# Designing a Minibinder against MUS81

The surface we want to cover is a strand with its neighboring loops, greasy in places and polar in others, flanked by a helix end that offers more hydrophobic contact. It belongs to the crossover junction endonuclease MUS81 from *Clastoptera arizonana*, and the sequence here may be one domain of it. Our binder is an 87-residue minibinder. Every structure and every verdict in this talk is computed; none has been measured in a laboratory.

Target sequence: MIHFRGDEIVKELKSLGILVEIRKLSVGDFTWICRNSSNQELVLPYIIERKRLDDLAKSIKDGRFHEQKFRLKQCGIPNCIYLVENYKEHLSLPLQTLLQAATNTQIIDNFTVKFTAGYKESIIYLSHLSSLFNNIFSPPTSIGWCCQMTFPLYTIFLLLATA

Starting binder: NFEELLEEILLPKFLKKFKSSAERKKYLKDNGLSFSDVYYVYSGELLKQLTGDSSRLDKALKDLKKKYGDKKGEKKFKKMREKMNNN

In silico complex, binder last:
């Protein structure tokens, strides 16, 4: 389905200096990889499921909410971030029900739940995470890192699920 | 260092039973494995699970054969995958 804002999100992330690559992901909306000049790829230990509040309400009503979280838990990525994006219009469940679901996701399912005020704040959050990962996982030129294995210098990419 | 950071964050299940990095490194050494090789193969497994594409896992096998020779590289690859898939 091409009606979602995948093309717009790519342009906005790129305008913030983030390297972005689109791939089909069986679970989650965003993850990160690092790649070197030999085309070896390593997966970073973070995955994000983005849920706008209206989508969260629909997933609860359709019975998909717990299945989607189970698939995320089983994917092998240890740090699951559940990005709950505020949405003002047409919520098919009460806000308190949605907030309880988010709380349960954090407390019971051990996801990191991040609330954002909207689309722009979600983009900024993704860019901040990408910048953080570049600081942590990129080979440092100014500190004594030793990536002396078979993996030379890496570049970090944000992978987005389907455009 | 970078290895230690990855070992604390993205650790295959069969290595989580050890309390320290030193114990994990000793276990890997005793089994003829290195952390970098394990992490590289594990990333290939995760990418296959996330995308359905085994190309990174296929490349990991090729790279291990190049690094250790065909017979030894394939043996290490299969050993790592067996340990990762033993739930």

Three binder helices do the work. Helix 1 rests Phe2, Leu5 and Ile9 against the target's Phe137. Helix 3 runs along the target strand from Gln40 to Val43, and the backbone of its Leu50 bonds with the target's Ser26. Helix 4 adds Arg56, Lys59 and Asp63 around the target's Ser38 to Glu41.

## Y40F and L50M

The first mutant carries two helix 3 substitutions, Y40F and L50M. It scores below the starting design, which stays the best design so far.

Phe40 keeps its contacts with the target's Gln40 and Leu42. Met50 keeps the backbone hydrogen bonds to Ser26 and the contact with Ile77, but trades Cys75 for Thr31. These contacts are nearly equivalent, so they don't explain the drop.

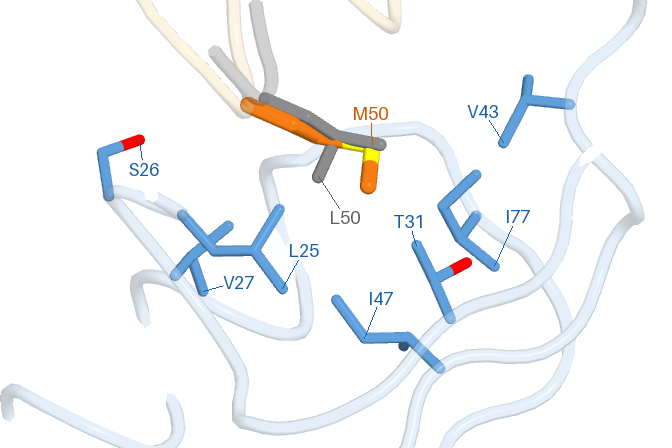
L50M, with the old side chain in gray, the new one in orange and target residues, including Ser26, Thr31 and Ile77, in blue. Only one of the repeated predictions is pictured each time, with dashes for its possible hydrogen bonds; the text counts only contacts that most of the models share.

## F2M, Y40I, L50Q and K59T

Here we have F2M in helix 1, Y40I and L50Q in helix 3, and K59T in helix 4. The mutant ranks much lower, and the starting design is kept.

The model finds no placement it trusts, so there are no new contacts to read. Before the change, Phe2 met the target's Phe137, Tyr40 lay on Gln40 and Leu42, Leu50 sat against Cys75 and Ile77, and Lys59 bonded to the backbone of Ser38. One plausible factor is Gln50, which puts a polar group where a greasy one had been.

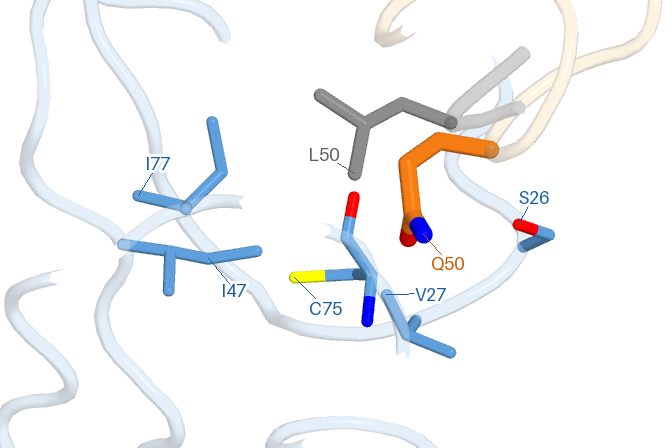
L50Q, laid onto the earlier design's pose, near the target's Ser26, Cys75 and Ile77.

## S43N and R56Q

Next come S43N in helix 3 and R56Q in helix 4, both facing the target strand. The pair is predicted to be advantageous, and this mutant becomes the best design so far.

Ser43 bonded only to the backbone of the target's Val43; the Asn43 side chain bonds to the backbone of both Glu41 and Val43. Arg56 bonded to the backbone of Asn39; Gln56 bonds there and at Glu41, and also lies against Gln40. A likely reason is that an amide can both donate and accept hydrogen bonds, which suits a strand's backbone. The two arrived together, so neither earns the credit alone.

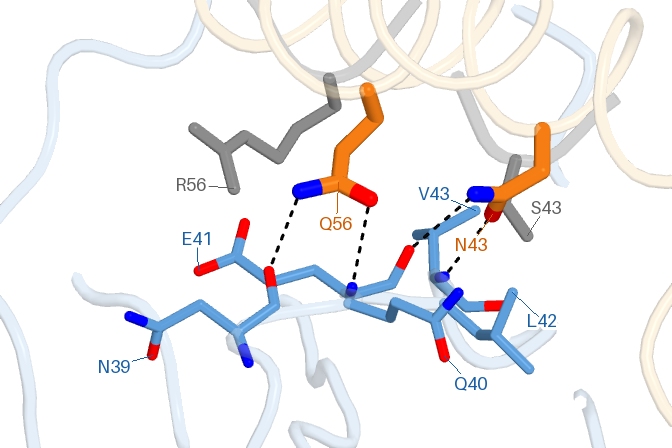
R56Q and S43N beside the target strand, Asn39 to Val43.

## E8V, N43F, L46Y and T51F

This mutant combines E8V in helix 1 with N43F, L46Y and T51F in helix 3. It is predicted to be badly damaging, and the best design so far is unchanged.

Again no trusted placement emerges. Glu8 and Thr51 had only marginal contact with the target, while Leu46 rested on Val43 and Gly76. The clearest liability is probably Phe43: its side chain cannot make the hydrogen bonds that Asn43 made to the strand.

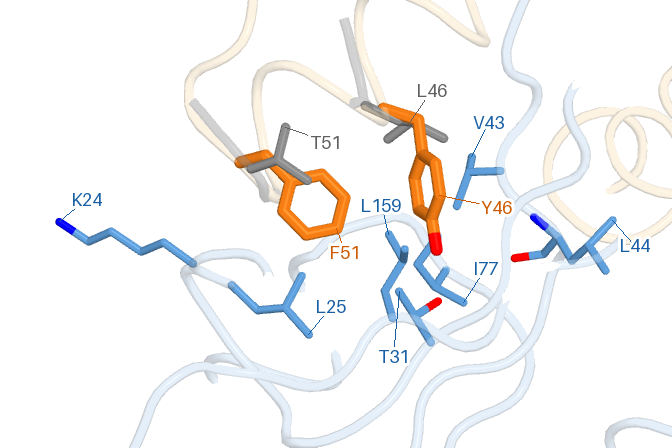
T51F and L46Y, laid onto the earlier design's pose, near the target's Lys24, Leu25, Val43 and Ile77.

## L10A, L33I, N43S and M84A

Now L10A, L33I, N43S and M84A are introduced together. The mutant ranks lower, so it is set aside.

Binder positions 33 and 84 have no steady contact with the target before or after. Ala10 keeps Pro45 but loses Val43 and Pro78, and Ser43 loses the bond to the backbone of Glu41. Less greasy surface at position 10 and one fewer hydrogen bond at position 43 fit the result, though the trial cannot separate them.

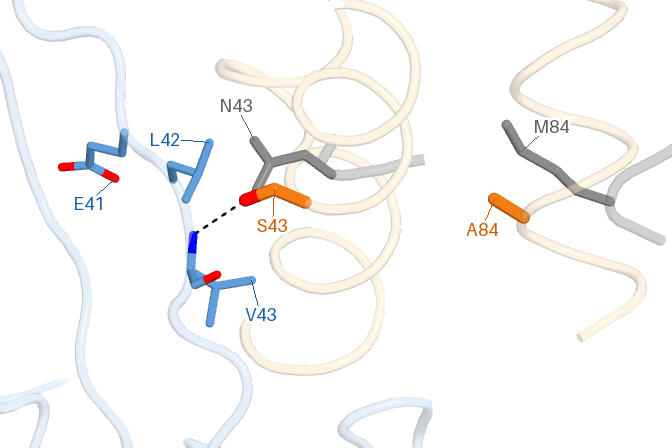
N43S and M84A, with the target's Glu41, Leu42 and Val43.

## N1S, S34D, G44K and K48S

Four substitutions follow: N1S, S34D, G44K and K48S. This mutant is predicted to stabilize the complex, and it is carried forward.

Only position 44 gains a direct contact. Glycine has no side chain to offer, whereas Lys44 bonds to the backbone of the target's Glu41 and lies along Leu42. That probably helps, but the whole pose shifts as well: Tyr40 now bonds to Gln40 and Leu50 reaches Leu25, while Asn43 gives up its bond at Glu41 and keeps the one at Val43.

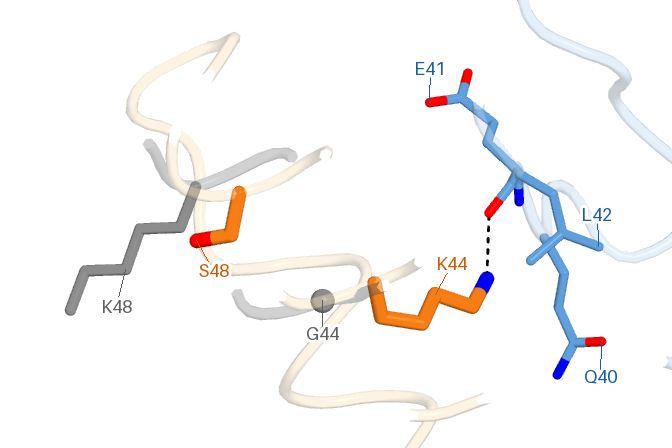
G44K and K48S, with the target's Gln40, Glu41 and Leu42.

## F2L, Y40W, N43T and Q49Y

The next set is F2L, Y40W, N43T and Q49Y. It scores far below the best design so far, which stands.

Trp40 loses the hydrogen bond to the target's Gln40 but gains contact with Phe151. Tyr49 keeps its backbone bond to Ser26 and adds Cys75. Thr43, however, loses both the bond to the backbone of Val43 and the contact with that residue, and Leu2 has only a faint hold on Cys146. The pose shifts, and Leu50 loses Leu25 and Thr31. Losing the amide at 43 may contribute.

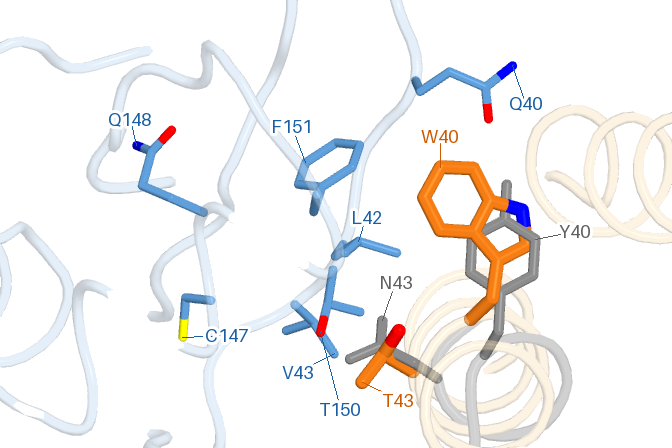
Y40W and N43T, with the target's Gln40, Leu42, Val43 and Phe151.

## E8K, Y40F and Q49K

Here E8K joins two helix 3 substitutions, Y40F and Q49K. The mutant is predicted to destabilize the complex strongly, and we keep what we had.

The binder moves to a different part of the target. Phe40 now sits among the target's Leu13, Phe30 and Trp32, Lys8 touches nothing steadily, and the backbone of residue 49 no longer bonds to Ser26. The contacts show that the intended site is lost, but not which substitution is responsible.

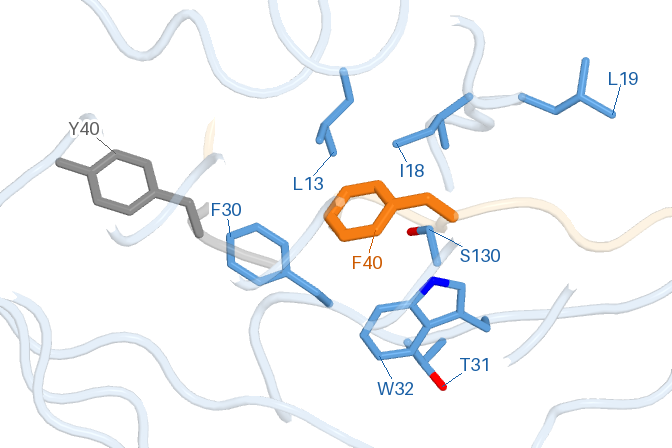
Y40F, with the old binder laid onto the new pose, near the target's Leu13, Phe30 and Trp32.

## Y42W, K44R, L46W and L50F

All four of these substitutions lie in helix 3: Y42W, K44R, L46W and L50F. The mutant ranks far lower and goes no further.

No reliable placement comes back. Leu46 had rested on the target's Gly76, and Leu50 on Leu25 and Thr31. Tryptophan and phenylalanine are much bulkier than leucine, so crowding is a reasonable suspicion. Arg44 keeps the positive charge, which evidently does not rescue the set.

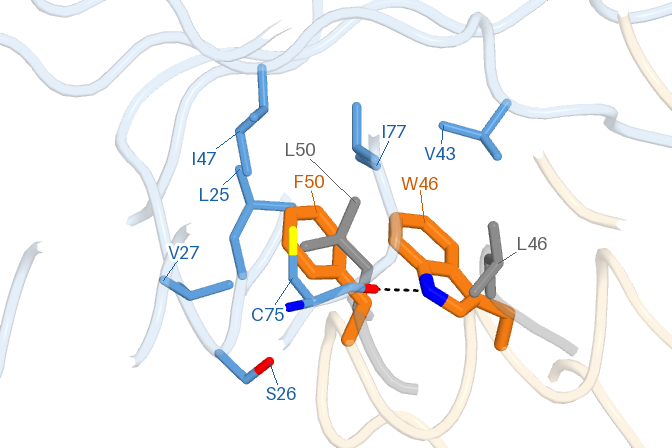
L50F and L46W, with the target's Leu25, Ser26, Cys75 and Ile77.

## L6I, K44H, L50M and D63N

This mutant brings L6I, K44H, L50M and D63N. It falls far below the best design so far, which is retained.

There are gains: Ile6 reaches the target's Phe137 and Trp145, and Met50 keeps its backbone bonds to Ser26. But His44 loses the bond to the backbone of Glu41, and Asn63 loses the one to Gln40. Those two losses may outweigh the new greasy contact.

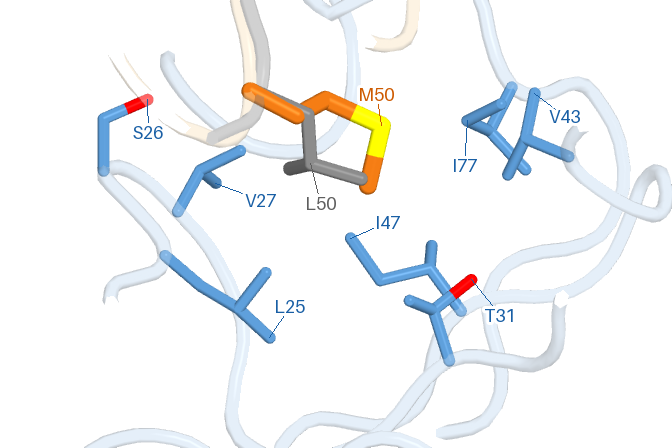
L50M, with the target's Leu25, Ser26, Thr31 and Ile77.

## L46Q, L47K and Q56Y

Two leucines and a glutamine change here: L46Q, L47K and Q56Y. The result is predicted to be severely damaging, and the previous design remains in place.

The model cannot place this mutant with confidence. Leu47 had covered the target's Glu41, Leu42 and Val43, with Leu46 on Gly76, and Gln56 had bonded to the backbone of Asn39 and Glu41. Polar and charged side chains are likely a poor trade for leucine beside Leu42 and Val43.

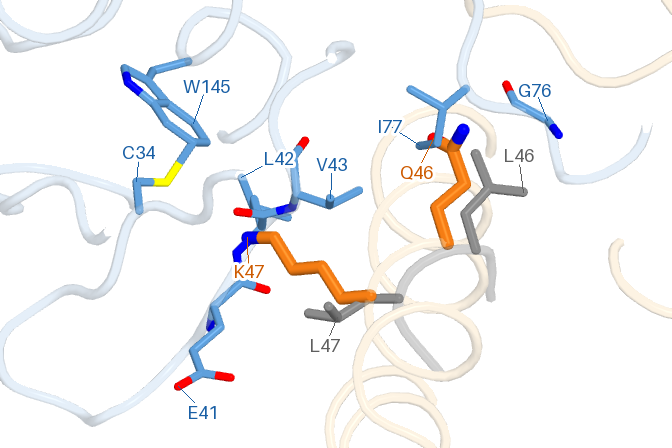
L46Q and L47K, laid onto the earlier design's pose, near the target's Glu41, Leu42, Val43 and Gly76.

## L5I, L10Q, N43H and K44L

Next are L5I, L10Q, N43H and K44L. This mutant also ranks far lower and is dropped.

With no trusted pose, we reason from what was there. Leu10 lay against the target's Pro45 and Pro78, Asn43 bonded to the backbone of Val43, and Lys44 to that of Glu41. Leu44 cannot make that last bond through its side chain, which is one probable cost among several.

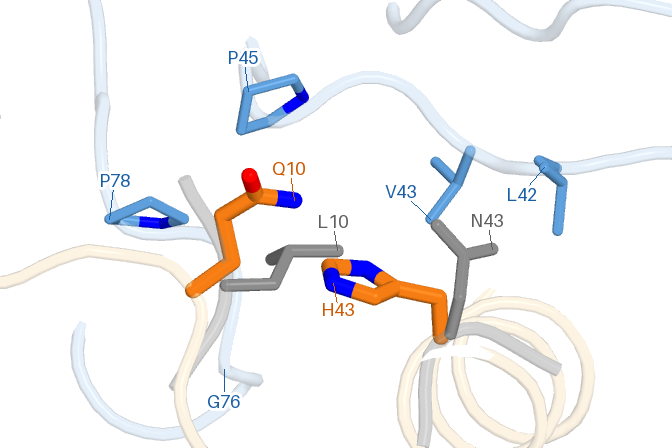
L10Q and N43H, laid onto the earlier design's pose, near the target's Leu42, Val43, Pro45 and Pro78.

## Y40F, N43S and K44G

Three neighbors in helix 3 change together: Y40F, N43S and K44G. The mutant scores far below the best design so far, which is kept.

Once more the predicted placement is unreliable. Gly44 removes the side chain that held the backbone of the target's Glu41, and Phe40 cannot repeat tyrosine's hydrogen bond to Gln40. Fewer polar anchors along the strand may be the problem, but the trial does not say which one matters.

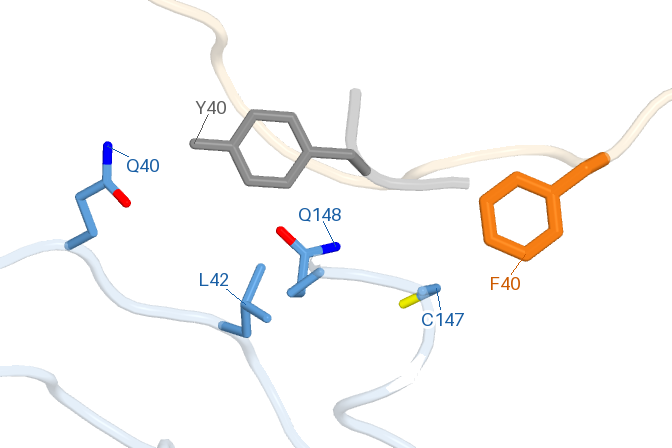
Y40F, laid onto the earlier design's pose, near the target's Gln40 and Leu42.

## F2E, L10A and Q56E

This set is F2E, L10A and Q56E. It is predicted to be damaging, though less drastically than many of the others, and it is not adopted.

Glu2 loses the contact with the target's Cys146, and Ala10 hardly meets Pro78. Glu56 still bonds to the backbone of Glu41 but loses Asn39 and Gln40. It also brings a negative charge close to Glu41, and that repulsion probably hurts.

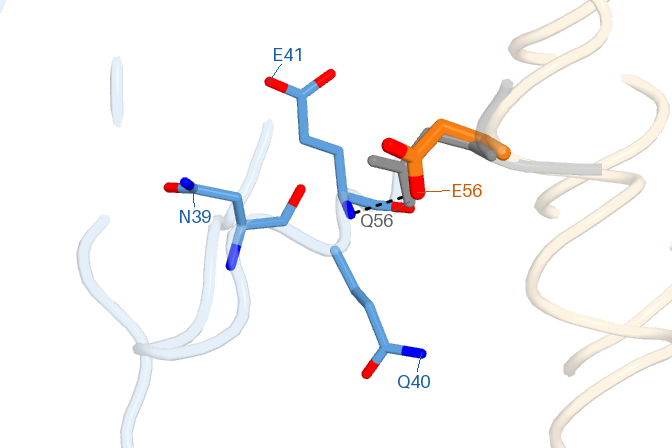
Q56E, with the target's Asn39, Gln40 and Glu41.

## L5D, Y39T, L47A and L50I

Now L5D, Y39T, L47A and L50I go in together. The mutant ranks far lower, and the best design so far holds.

No dependable pose is found. Tyr39 had no steady contact with the target and Leu5 only a slight one, whereas Leu47 covered Glu41, Leu42 and Val43. Alanine is much smaller than leucine, so lost greasy contact at 47 is a fair guess.

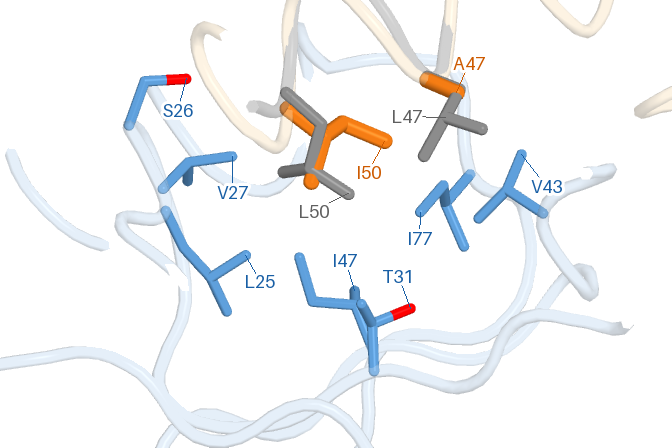
L50I and L47A, with the target's Leu25, Ser26, Val43 and Ile77.

## E8K, Y40F and V41M

The last mutant carries E8K, Y40F and V41M. It ranks higher and becomes the new best design.

Lys8 now bonds to the backbone of the target's Ile136 and lies against Phe137. Phe40 gives up the hydrogen bond to Gln40 but meets Gln40, Leu42 and Phe151, while Met41 has no steady contact. The pose shifts, bringing Phe2 onto Phe151 and Ile9 onto Leu44 and Phe137. Extra aromatic and greasy contact may explain the gain. E8K and Y40F also appeared beside Q49K, with a very different outcome, so their value depends on their company.

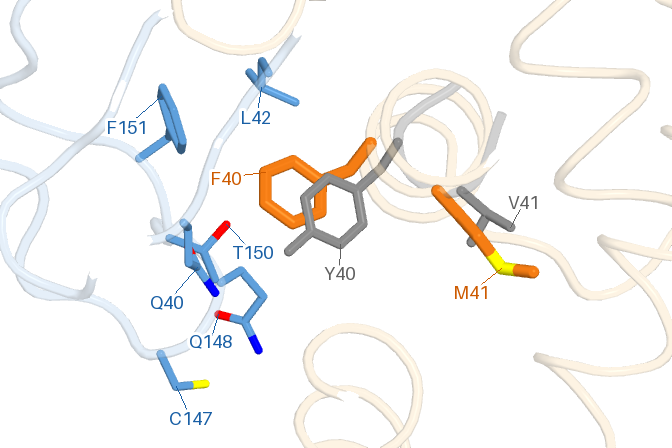
Y40F and V41M, with the target's Gln40, Leu42 and Phe151.

This is the best design overall, and it is predicted to be far better than the start.

Final binder: SFEELLEKILLPKFLKKFKSSAERKKYLKDNGLDFSDVYFMYNKELLSQLTGDSSQLDKALKDLKKKYGDKKGEKKFKKMREKMNNN

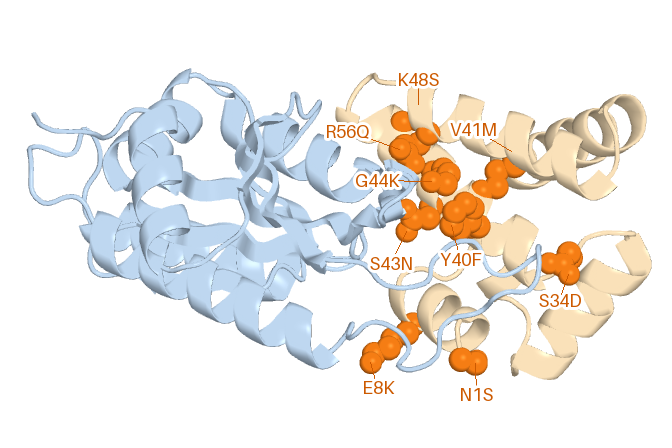
The whole final complex, target in pale blue and binder in pale orange, with the side chains that differ from the start as orange spheres.

## What this target wants from a binder

Along the target strand, the predictions favor side chains that bond to its backbone. They favor asparagine at binder position 43, where serine, threonine, phenylalanine and histidine all appear in losing sets. They favor lysine at 44, where glycine, arginine, histidine and leucine fare no better, and glutamine at 56 over arginine, tyrosine or glutamate. Avoid negative charge beside the target's Glu41.

Between these anchors, the predictions favor leucine at 46, 47 and 50. Polar, bulkier and smaller replacements all sit in losing mutants, and even methionine or isoleucine at 50 brings no gain. Leucine at 10 also looks worth keeping near the target's prolines.

At the edge, the predictions favor phenylalanine at 2, near the target's Phe151, and an aromatic residue at 40. Phenylalanine at 40 both loses and wins, depending on its partners. Lysine at 8 helps only in the final pose, and glutamine at 49 is the safer choice.

Most substitutions traveled in groups, so treat each preference as a lead to test singly, not a settled rule.